Designing a minibinder against a site-specific DNA recombinase from Lactobacillales

The target is a site-specific DNA recombinase from Lactobacillales; the sequence used here may be one domain of it.
Target sequence: MFITATNQLVEMKVEVMRNYSEMNEILFGTTELESEQGKLEDEINEVASLIEDCVNENARIVLDQADYEKRYNALVTRFDKSNSRLEEVKEQMFERQAKGMEVEQFLKELDKVGFVEKFDEELFLGLIEVVEVSREKRIVRFKDGSEIEV
Starting binder, the first template: STALERNLEEALFALRLLGAYVQENFDDDEFIRMDARDLLIFWRAIHAGFSIADAIAEVERQSGHPVRLPRQ
Every structure and every binding effect described here is a computed inference, not a laboratory observation.

Q: The first round makes three mutations in the binder: L17W, D28S and I32W. L17, on helix 1, has no steady target contact. D28, in the loop after that helix, forms a salt bridge with the target's R135. I32, on the binder's strand, pairs backbone to backbone with V133. How would you characterise the impact of L17W, D28S and I32W on the bound state?
A: The bound state is predicted to be destabilised, so the template stays as it is. The model finds no placement of the variant it can trust, so no new contacts can be read. One likely factor is D28S: serine has no charge with which to answer R135.

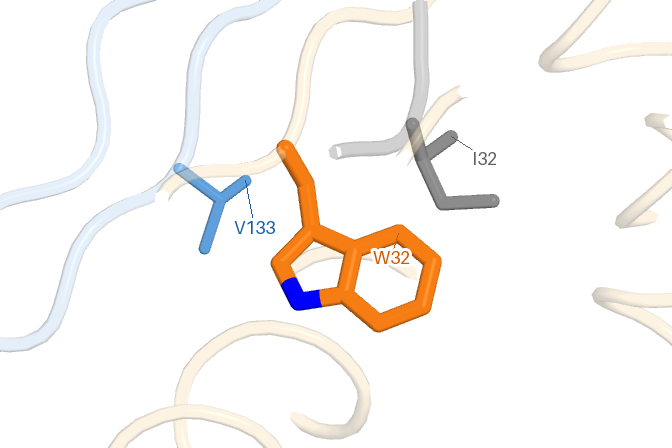
Close-up of I32W beside target residue V133, with the old side chain gray, the new one orange and the target blue. In every panel, a dashed line is a polar contact in that particular model; the text goes by what most predictions agree on, which may be fewer bonds.

Q: From the same template, the next round tries Q23R, E30D and R33N. Q23, near the end of helix 1, uses its backbone to hydrogen-bond R135. E30 only grazes S134. R33, on the strand, lies against V130 and E132 and forms a salt bridge with E132. Would the Q23R, E30D, R33N variant hurt the binder's grip on the target?
A: Yes, it is predicted to weaken binding, and the template is unchanged. The variant's position is too uncertain to describe. R33N probably contributes, since asparagine carries no positive charge to pair with E132.

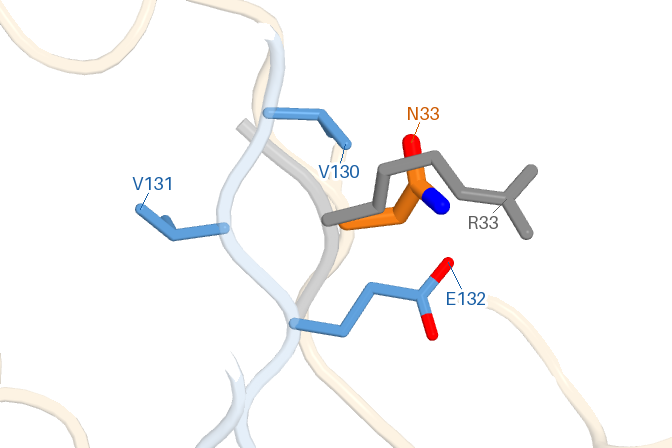
Close-up of R33N with target residues V130, V131 and E132, the variant laid onto the earlier design's pose.

Q: Now N7F, L18P and A36K are made together. N7, on helix 1, touches F119 and L123, and its side chain hydrogen-bonds the backbone of D120. L18, further along that helix, rests against V133. A36, at the start of helix 2, sits against L125 and I128. Would you keep the N7F, L18P, A36K variant or drop it?
A: Drop it; predicted binding suffers. Again there is no reliable pose to inspect. L18P is a natural suspect, because proline tends to disrupt a helix, but the round cannot separate it from the other two.

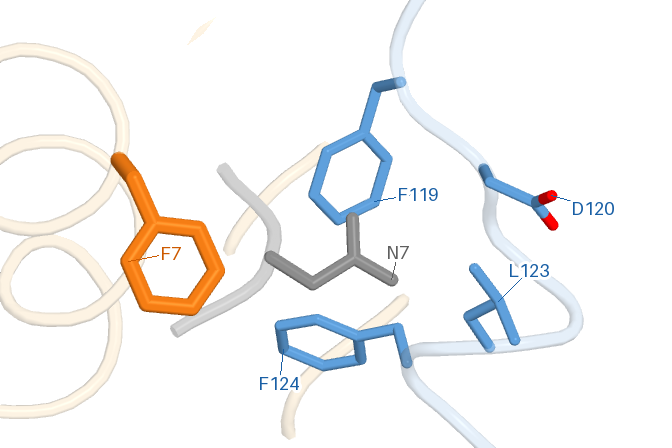
Close-up of N7F with target residues F119, D120, L123 and F124, the variant laid onto the earlier design's pose.

Q: The template is still the starting binder, and this round changes L12G and M34I. L12, on helix 1, leans on V150. M34, on the strand, pairs backbone to backbone with V131. Is the L12G, M34I variant going to bind the target worse?
A: Yes, worse, according to the prediction, and the template stands. The model gives no dependable view of the new contacts. Glycine has no side chain to offer V150 and tends to loosen a helix, which may be part of the cause.

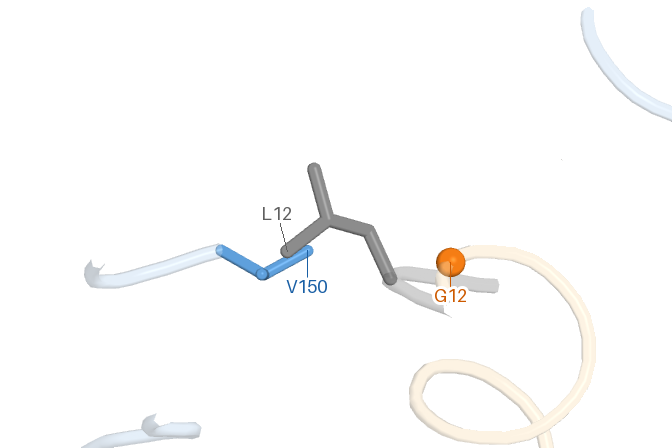
Close-up of L12G beside target residue V150.

Q: Three helix 1 positions change next: N7S, L15A and R16E. N7 makes the contacts with F119, L123 and the backbone of D120 described earlier. L15 rests against V131, and R16 only grazes L27 of the target. How would you characterise the impact of N7S, L15A and R16E on the bound state?
A: The bound state is predicted to be stabilised, and all three mutations join the template. The binder shifts on the target. S7 now meets F124, and A15 has only light contacts, among them V131 and R138. E16 forms a salt bridge with R138. Elsewhere, R6 and L40 gain contact with F119 and A11 with I128, while F31 loses E132. The new pairing of opposite charges at E16 and R138 is a plausible source of the gain, though the three mutations are not tested apart.

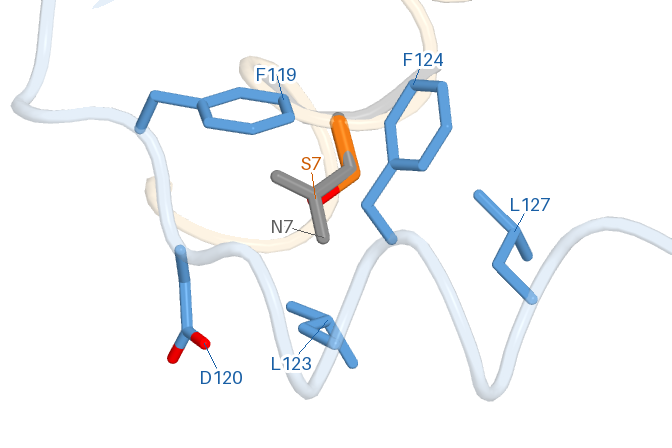
Close-up of N7S with target residues F119, D120, L123, F124 and L127, the old binder laid onto the new pose.

Q: On this new template, the round tries V22E, Q23E and A36I. V22, on helix 1, lies against V133, S134 and R135. Q23 hydrogen-bonds R135 through its backbone, and A36 sits against L125 and I128. Would the V22E, Q23E, A36I variant hurt the binder's grip on the target?
A: Yes, it is predicted to weaken binding by a wide margin, and the template is kept. The variant cannot be placed with confidence. V22E may matter, as it puts a charge where a greasy side chain met V133.

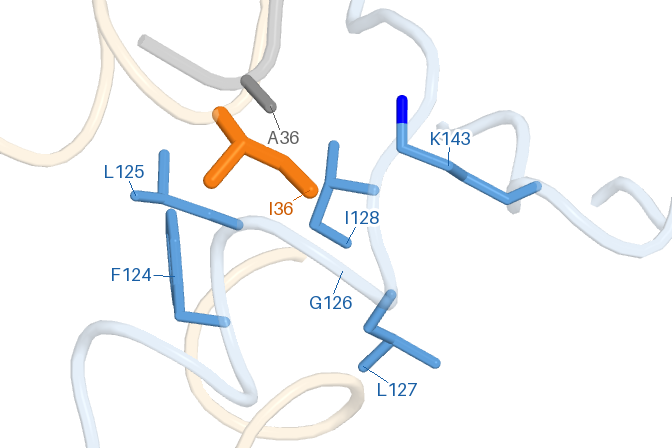
Close-up of A36I with target residues F124, L125, G126, L127, I128 and K143, the variant laid onto the earlier design's pose.

Q: This round pairs D35L with W43L. D35, at the end of the strand, makes only slight contact with E129 and V130. W43, on helix 2, rests against F119. Would you keep the D35L, W43L variant or drop it?
A: Drop it; predicted binding suffers badly. No trustworthy pose emerges, and the modest contacts of the old residues do not explain so large a fall.

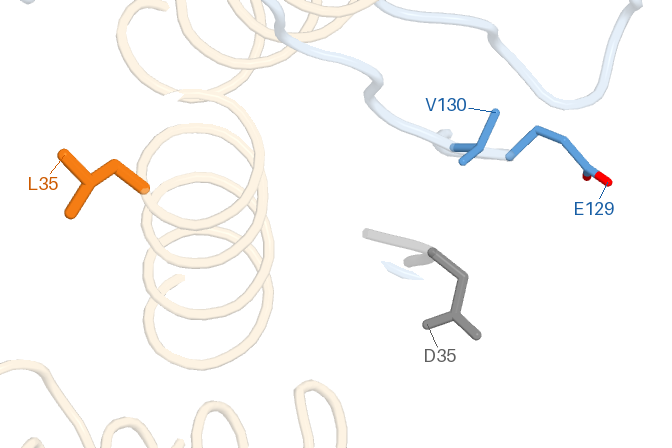
Close-up of D35L with target residues E129 and V130, the variant laid onto the earlier design's pose.

Q: Next come R6L, L8Y and H47L. R6, near the start of helix 1, touches F119, and its side chain hydrogen-bonds the backbone of E117. L8 lies against F142. H47, on helix 2, has no steady target contact. Is the R6L, L8Y, H47L variant going to bind the target worse?
A: Yes, worse, the model predicts, so nothing is carried forward. The binder shifts: L6 holds no steady contact, Y8 touches F142 and also L127, L47 remains without a partner, and S7 loses F124. A likely weakness is L6, whose greasy side chain cannot make the hydrogen bond that R6 made.

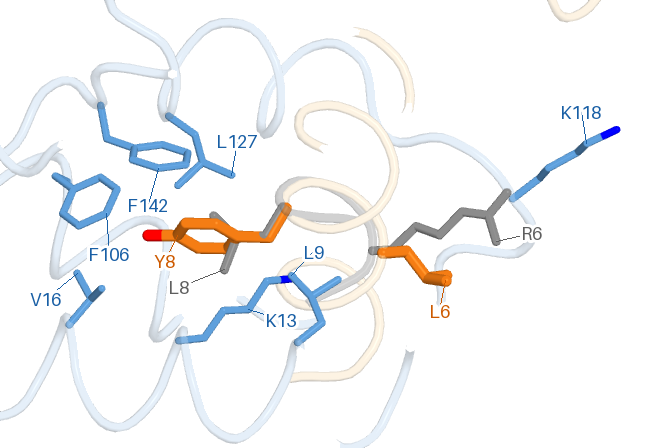
Close-up of R6L and L8Y with target residues including F106, K118, L127 and F142, the old binder laid onto the new pose.

Q: The template now receives E9R and W43R. E9, on helix 1, sits against V16 of the target, and W43, on helix 2, against F119. How would you characterise the impact of E9R and W43R on the bound state?
A: The bound state is predicted to be stabilised, and both mutations enter the template. R9 forms a salt bridge with D111, R43 still rests against F119, and A36 gains contact with F124. Removing a negative charge from the neighbourhood of acidic D111 may help, although W43R could equally be responsible.

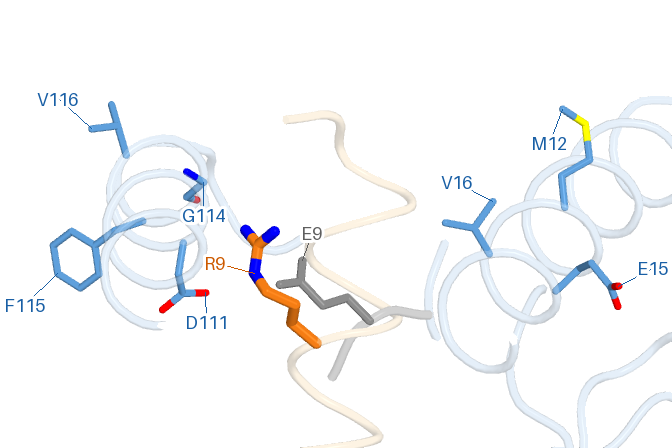
Close-up of E9R with target residues including V16, D111 and F115.

Q: With R9 and R43 in place, the round tries R6N, R9K and D27E. R6 touches F119 and hydrogen-bonds the backbone of E117, R9 pairs with D111, and D27, in the loop, grazes R135. Would the R6N, R9K, D27E variant hurt the binder's grip on the target?
A: No, predicted binding holds about steady, and the template is not replaced. The pose shifts, leaving N6 lightly against K118 and F119, K9 lightly against V16, and E27 still grazing R135. All three replacements stay polar, and K9 and E27 keep the original charge, which may be why little is lost.

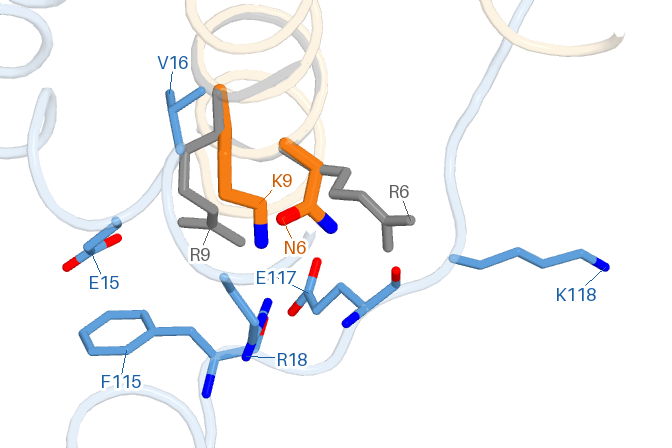
Close-up of R6N and R9K with target residues including V16, F115, E117 and K118, the old binder laid onto the new pose.

Q: Position 9 changes again, as R9V, together with F26Q. R9 pairs with D111, while F26, in the loop, hydrogen-bonds R135 through its backbone. Would you keep the R9V, F26Q variant or drop it?
A: Either way; predicted binding doesn't noticeably shift, so the template stays. V9 rests against L110, Q26 only grazes R135, and F13 gains contact with F106. The new greasy contacts possibly make up for the lost charge pair.

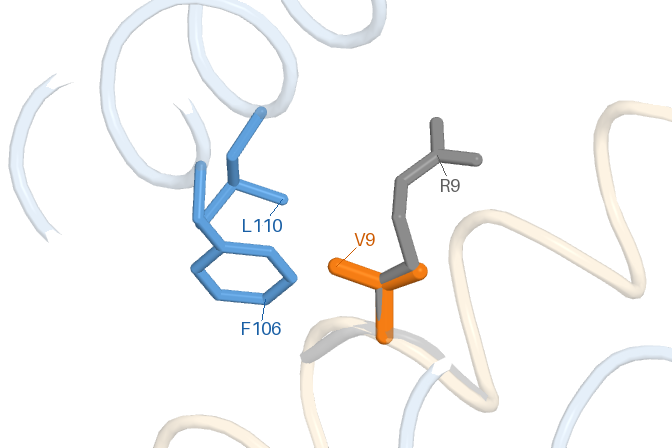
Close-up of R9V with target residues F106 and L110, the old binder laid onto the new pose.

Q: This round combines S7V, D35I and R43F. S7 meets F124, D35 makes slight contact with E129 and V130, and R43 rests against F119. Is the S7V, D35I, R43F variant going to bind the target worse?
A: Yes, far worse by prediction, and the template is unchanged. The model cannot settle where the variant sits, and the old contacts alone do not account for the size of the drop. All three mutations make the surface greasier, but which one matters is unclear.

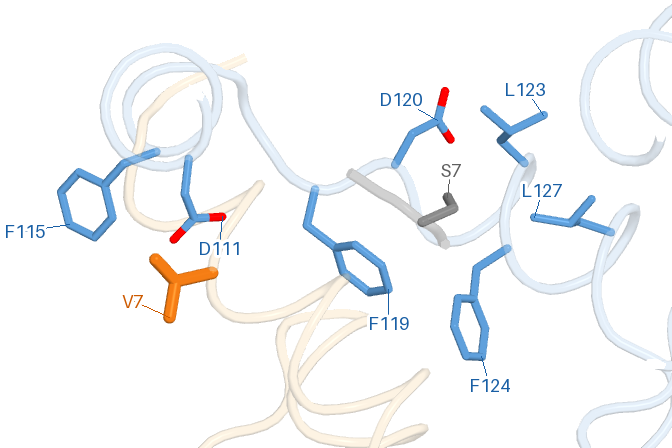
Close-up of S7V with target residues including F119, L123, F124 and L127, the variant laid onto the earlier design's pose.

Q: Two leucines on helix 1 shrink, L4A and L12A, while helix 2 takes R37E. L4 touches L9 and L127 of the target, L12 touches M17 and V150, and R37 grazes L125. How would you characterise the impact of L4A, L12A and R37E on the bound state?
A: The bound state is predicted to be stabilised, and the three mutations join the template. A4 and A12 keep only light contacts, with L123 and L127 and with V150. E37 lies more firmly against L125. L8 gains I148 and A11 gains V140. Smaller neighbours may let L8 and A11 settle more closely, but the round does not isolate any one change.

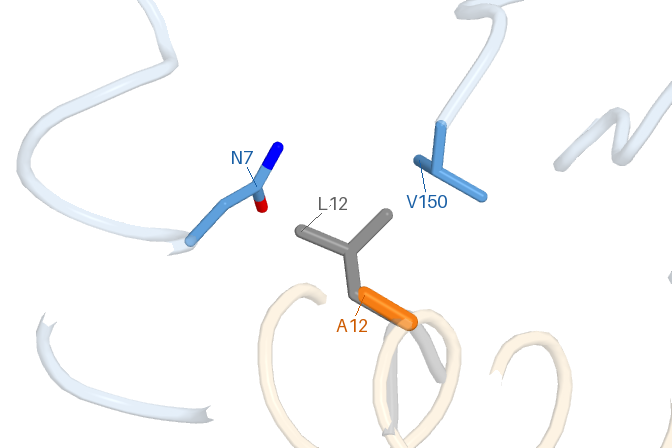
Close-up of L12A with target residues N7 and V150, the old binder laid onto the new pose.

Q: On the updated template, the round makes A11K, A15E and R33N. A11 sits among F124, I128 and V140, A15 lies against R138, and R33 touches V130 and E132 and forms its salt bridge with E132. Would the A11K, A15E, R33N variant hurt the binder's grip on the target?
A: Yes, it is predicted to weaken binding severely, and the template stands. The pose shifts. K11 has no steady contact, E15 only grazes V131 and R138, and N33 keeps a hydrogen bond to E132 without the salt bridge. R6 loses F119, S7 loses F124 and L8 loses F142. A charged lysine is probably a poor match for the greasy pocket that held A11.

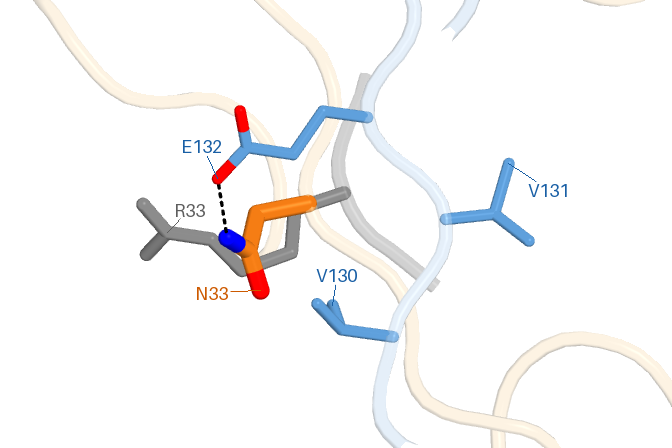
Close-up of R33N with target residues V130, V131 and E132.

Q: Now L8N, R44W and R71F are tried. L8 lies against F142 and I148, R44, on helix 2, forms a salt bridge with E121, and R71, near the chain's end, grazes S134. Would you keep the L8N, R44W, R71F variant or drop it?
A: Either way; predicted binding stays about the same, and the template is retained. After a shift in pose, N8 still touches F142, W44 has no steady partner, and F71 rests against S134. E16 gains V150, H47 gains V16 and I52 gains M23. These added contacts may offset the lost salt bridge.

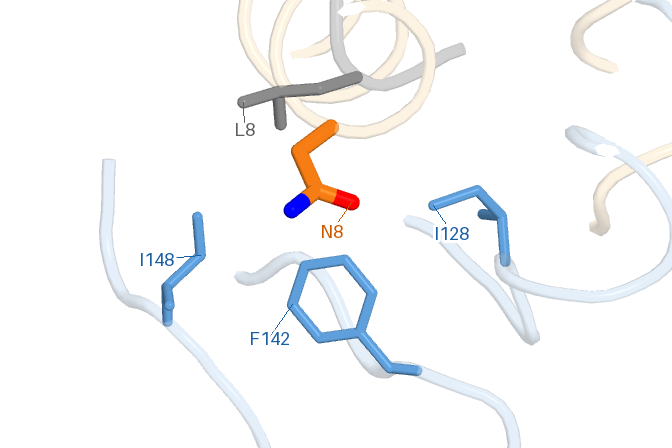
Close-up of L8N with target residues I128, F142 and I148.

Q: This round brings L8E, A15L and V22A, all on helix 1. L8 lies against F142 and I148, A15 against R138, and V22 against V133, S134 and R135. Is the L8E, A15L, V22A variant going to bind the target worse?
A: Yes, far worse, the prediction says, so the template is kept. The pose shifts. E8 has no steady contact, L15 reaches V131 and V140, and A22 keeps only S134. R6 loses F119, S7 loses F124 and A11 loses I128. A charged E8 is likely to be unwelcome beside greasy F142 and I148.

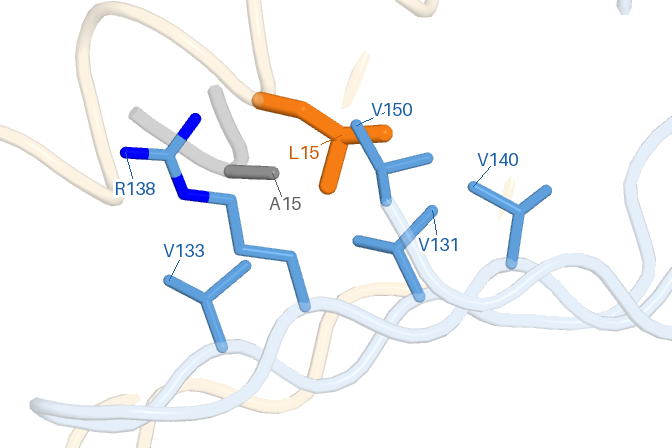
Close-up of A15L with target residues V131, V133, R138, V140 and V150.

Q: The next variant carries R9E, F13R and A15L. In the current template R9 rests against V10, F13 has no steady contact, and A15 lies against R138. How would you characterise the impact of R9E, F13R and A15L on the bound state?
A: The bound state is predicted to be strongly destabilised, and the template does not change. The pose shifts, and neither E9 nor R13 finds a steady partner. L15 touches V131 and V140, but L8 trades I148 for L9 of the target, and A11 loses F124 and I128. The larger side chain at 15 may gain its own contacts at its neighbours' expense.

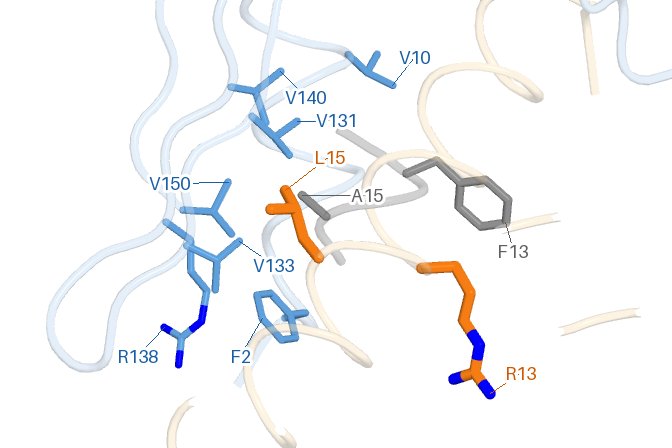
Close-up of F13R and A15L with target residues including V10, V131, R138 and V140.

Q: The round here is S7N, A15L and E16R. S7 meets F124, A15 lies against R138, and E16 grazes R138. Would the S7N, A15L, E16R variant hurt the binder's grip on the target?
A: Yes, it is predicted to weaken binding greatly, and the template remains. The pose shifts. N7 touches L123 and F124, L15 touches V131, R138 and V140, and R16 grazes E102. L8 gains L127, L17 gains Y20 and I52 gains M23, but L8 loses I148 and A11 loses I128 and V140. Placing positive R16 near positive R138 may add to the damage.

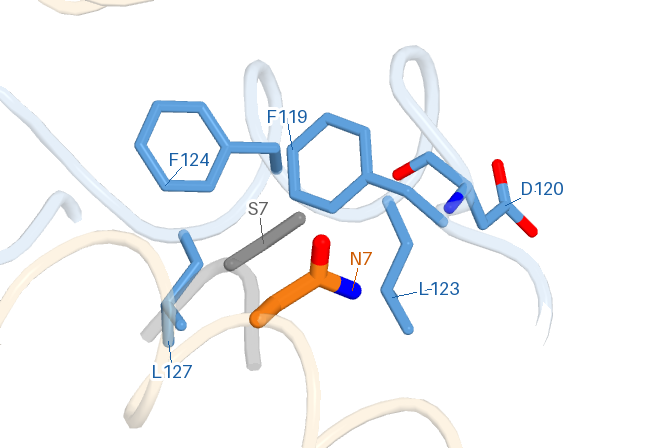
Close-up of S7N with target residues F119, D120, L123, F124 and L127.

The overall best is the template that gained L4A, L12A and R37E, on top of N7S, L15A, R16E, E9R and W43R. It is predicted to bind far better than the starting binder.
Best design: STAAERSLREAAFAAELLGAYVQENFDDDEFIRMDAEDLLIFRRAIHAGFSIADAIAEVERQSGHPVRLPRQ

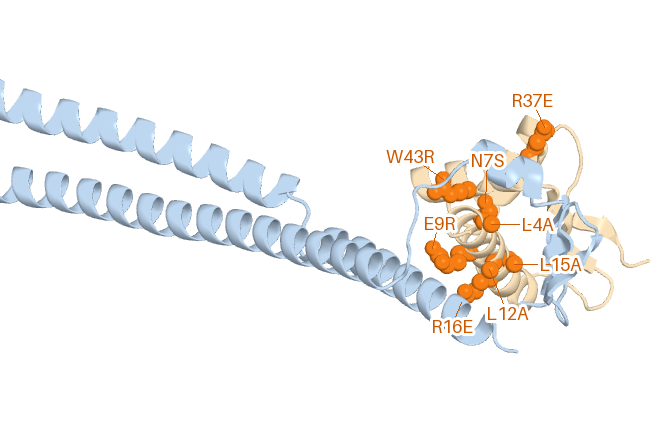
The whole final complex, with the target pale blue, the binder pale orange and the side chains that differ from the start shown as orange spheres.

What does this target want from a binder? The predictions favor a first helix that lies closely on a greasy surface. L8 meets F142 and I148, A11 meets F124, I128 and V140, and L18 and V22 meet V133. Position 8 seems to tolerate asparagine but not a charge. Small residues look best at 7, 11 and 15: leucine at 15 appears in three much weaker variants, though never alone. Alanine at 12 came with a gain and glycine with a loss, both in mixed rounds.

Charge matters around that surface. An acid at 16 suits R138. Position 9 accepts arginine, lysine or valine about equally, while glutamate looks unfavorable. Position 6 seems to want a polar side chain.

On the strand, I32 and M34 pair through their backbones with V133 and V131, and R33 answers E132; both variants with asparagine at 33 weaken. In the loop, D28 answers R135. On helix 2, A36, L39 and L40 cover F124 and L125, with L40 also reaching F119. Arginine at 43 came with a gain, leucine and phenylalanine with large losses, but those losses also included a greasy residue at 35, so the blame is shared. The salt bridge from R44 to E121 may be dispensable.

The predictions advise against proline inside helix 1, charges in the greasy patch, bulk at 15, and greasy replacements for D35.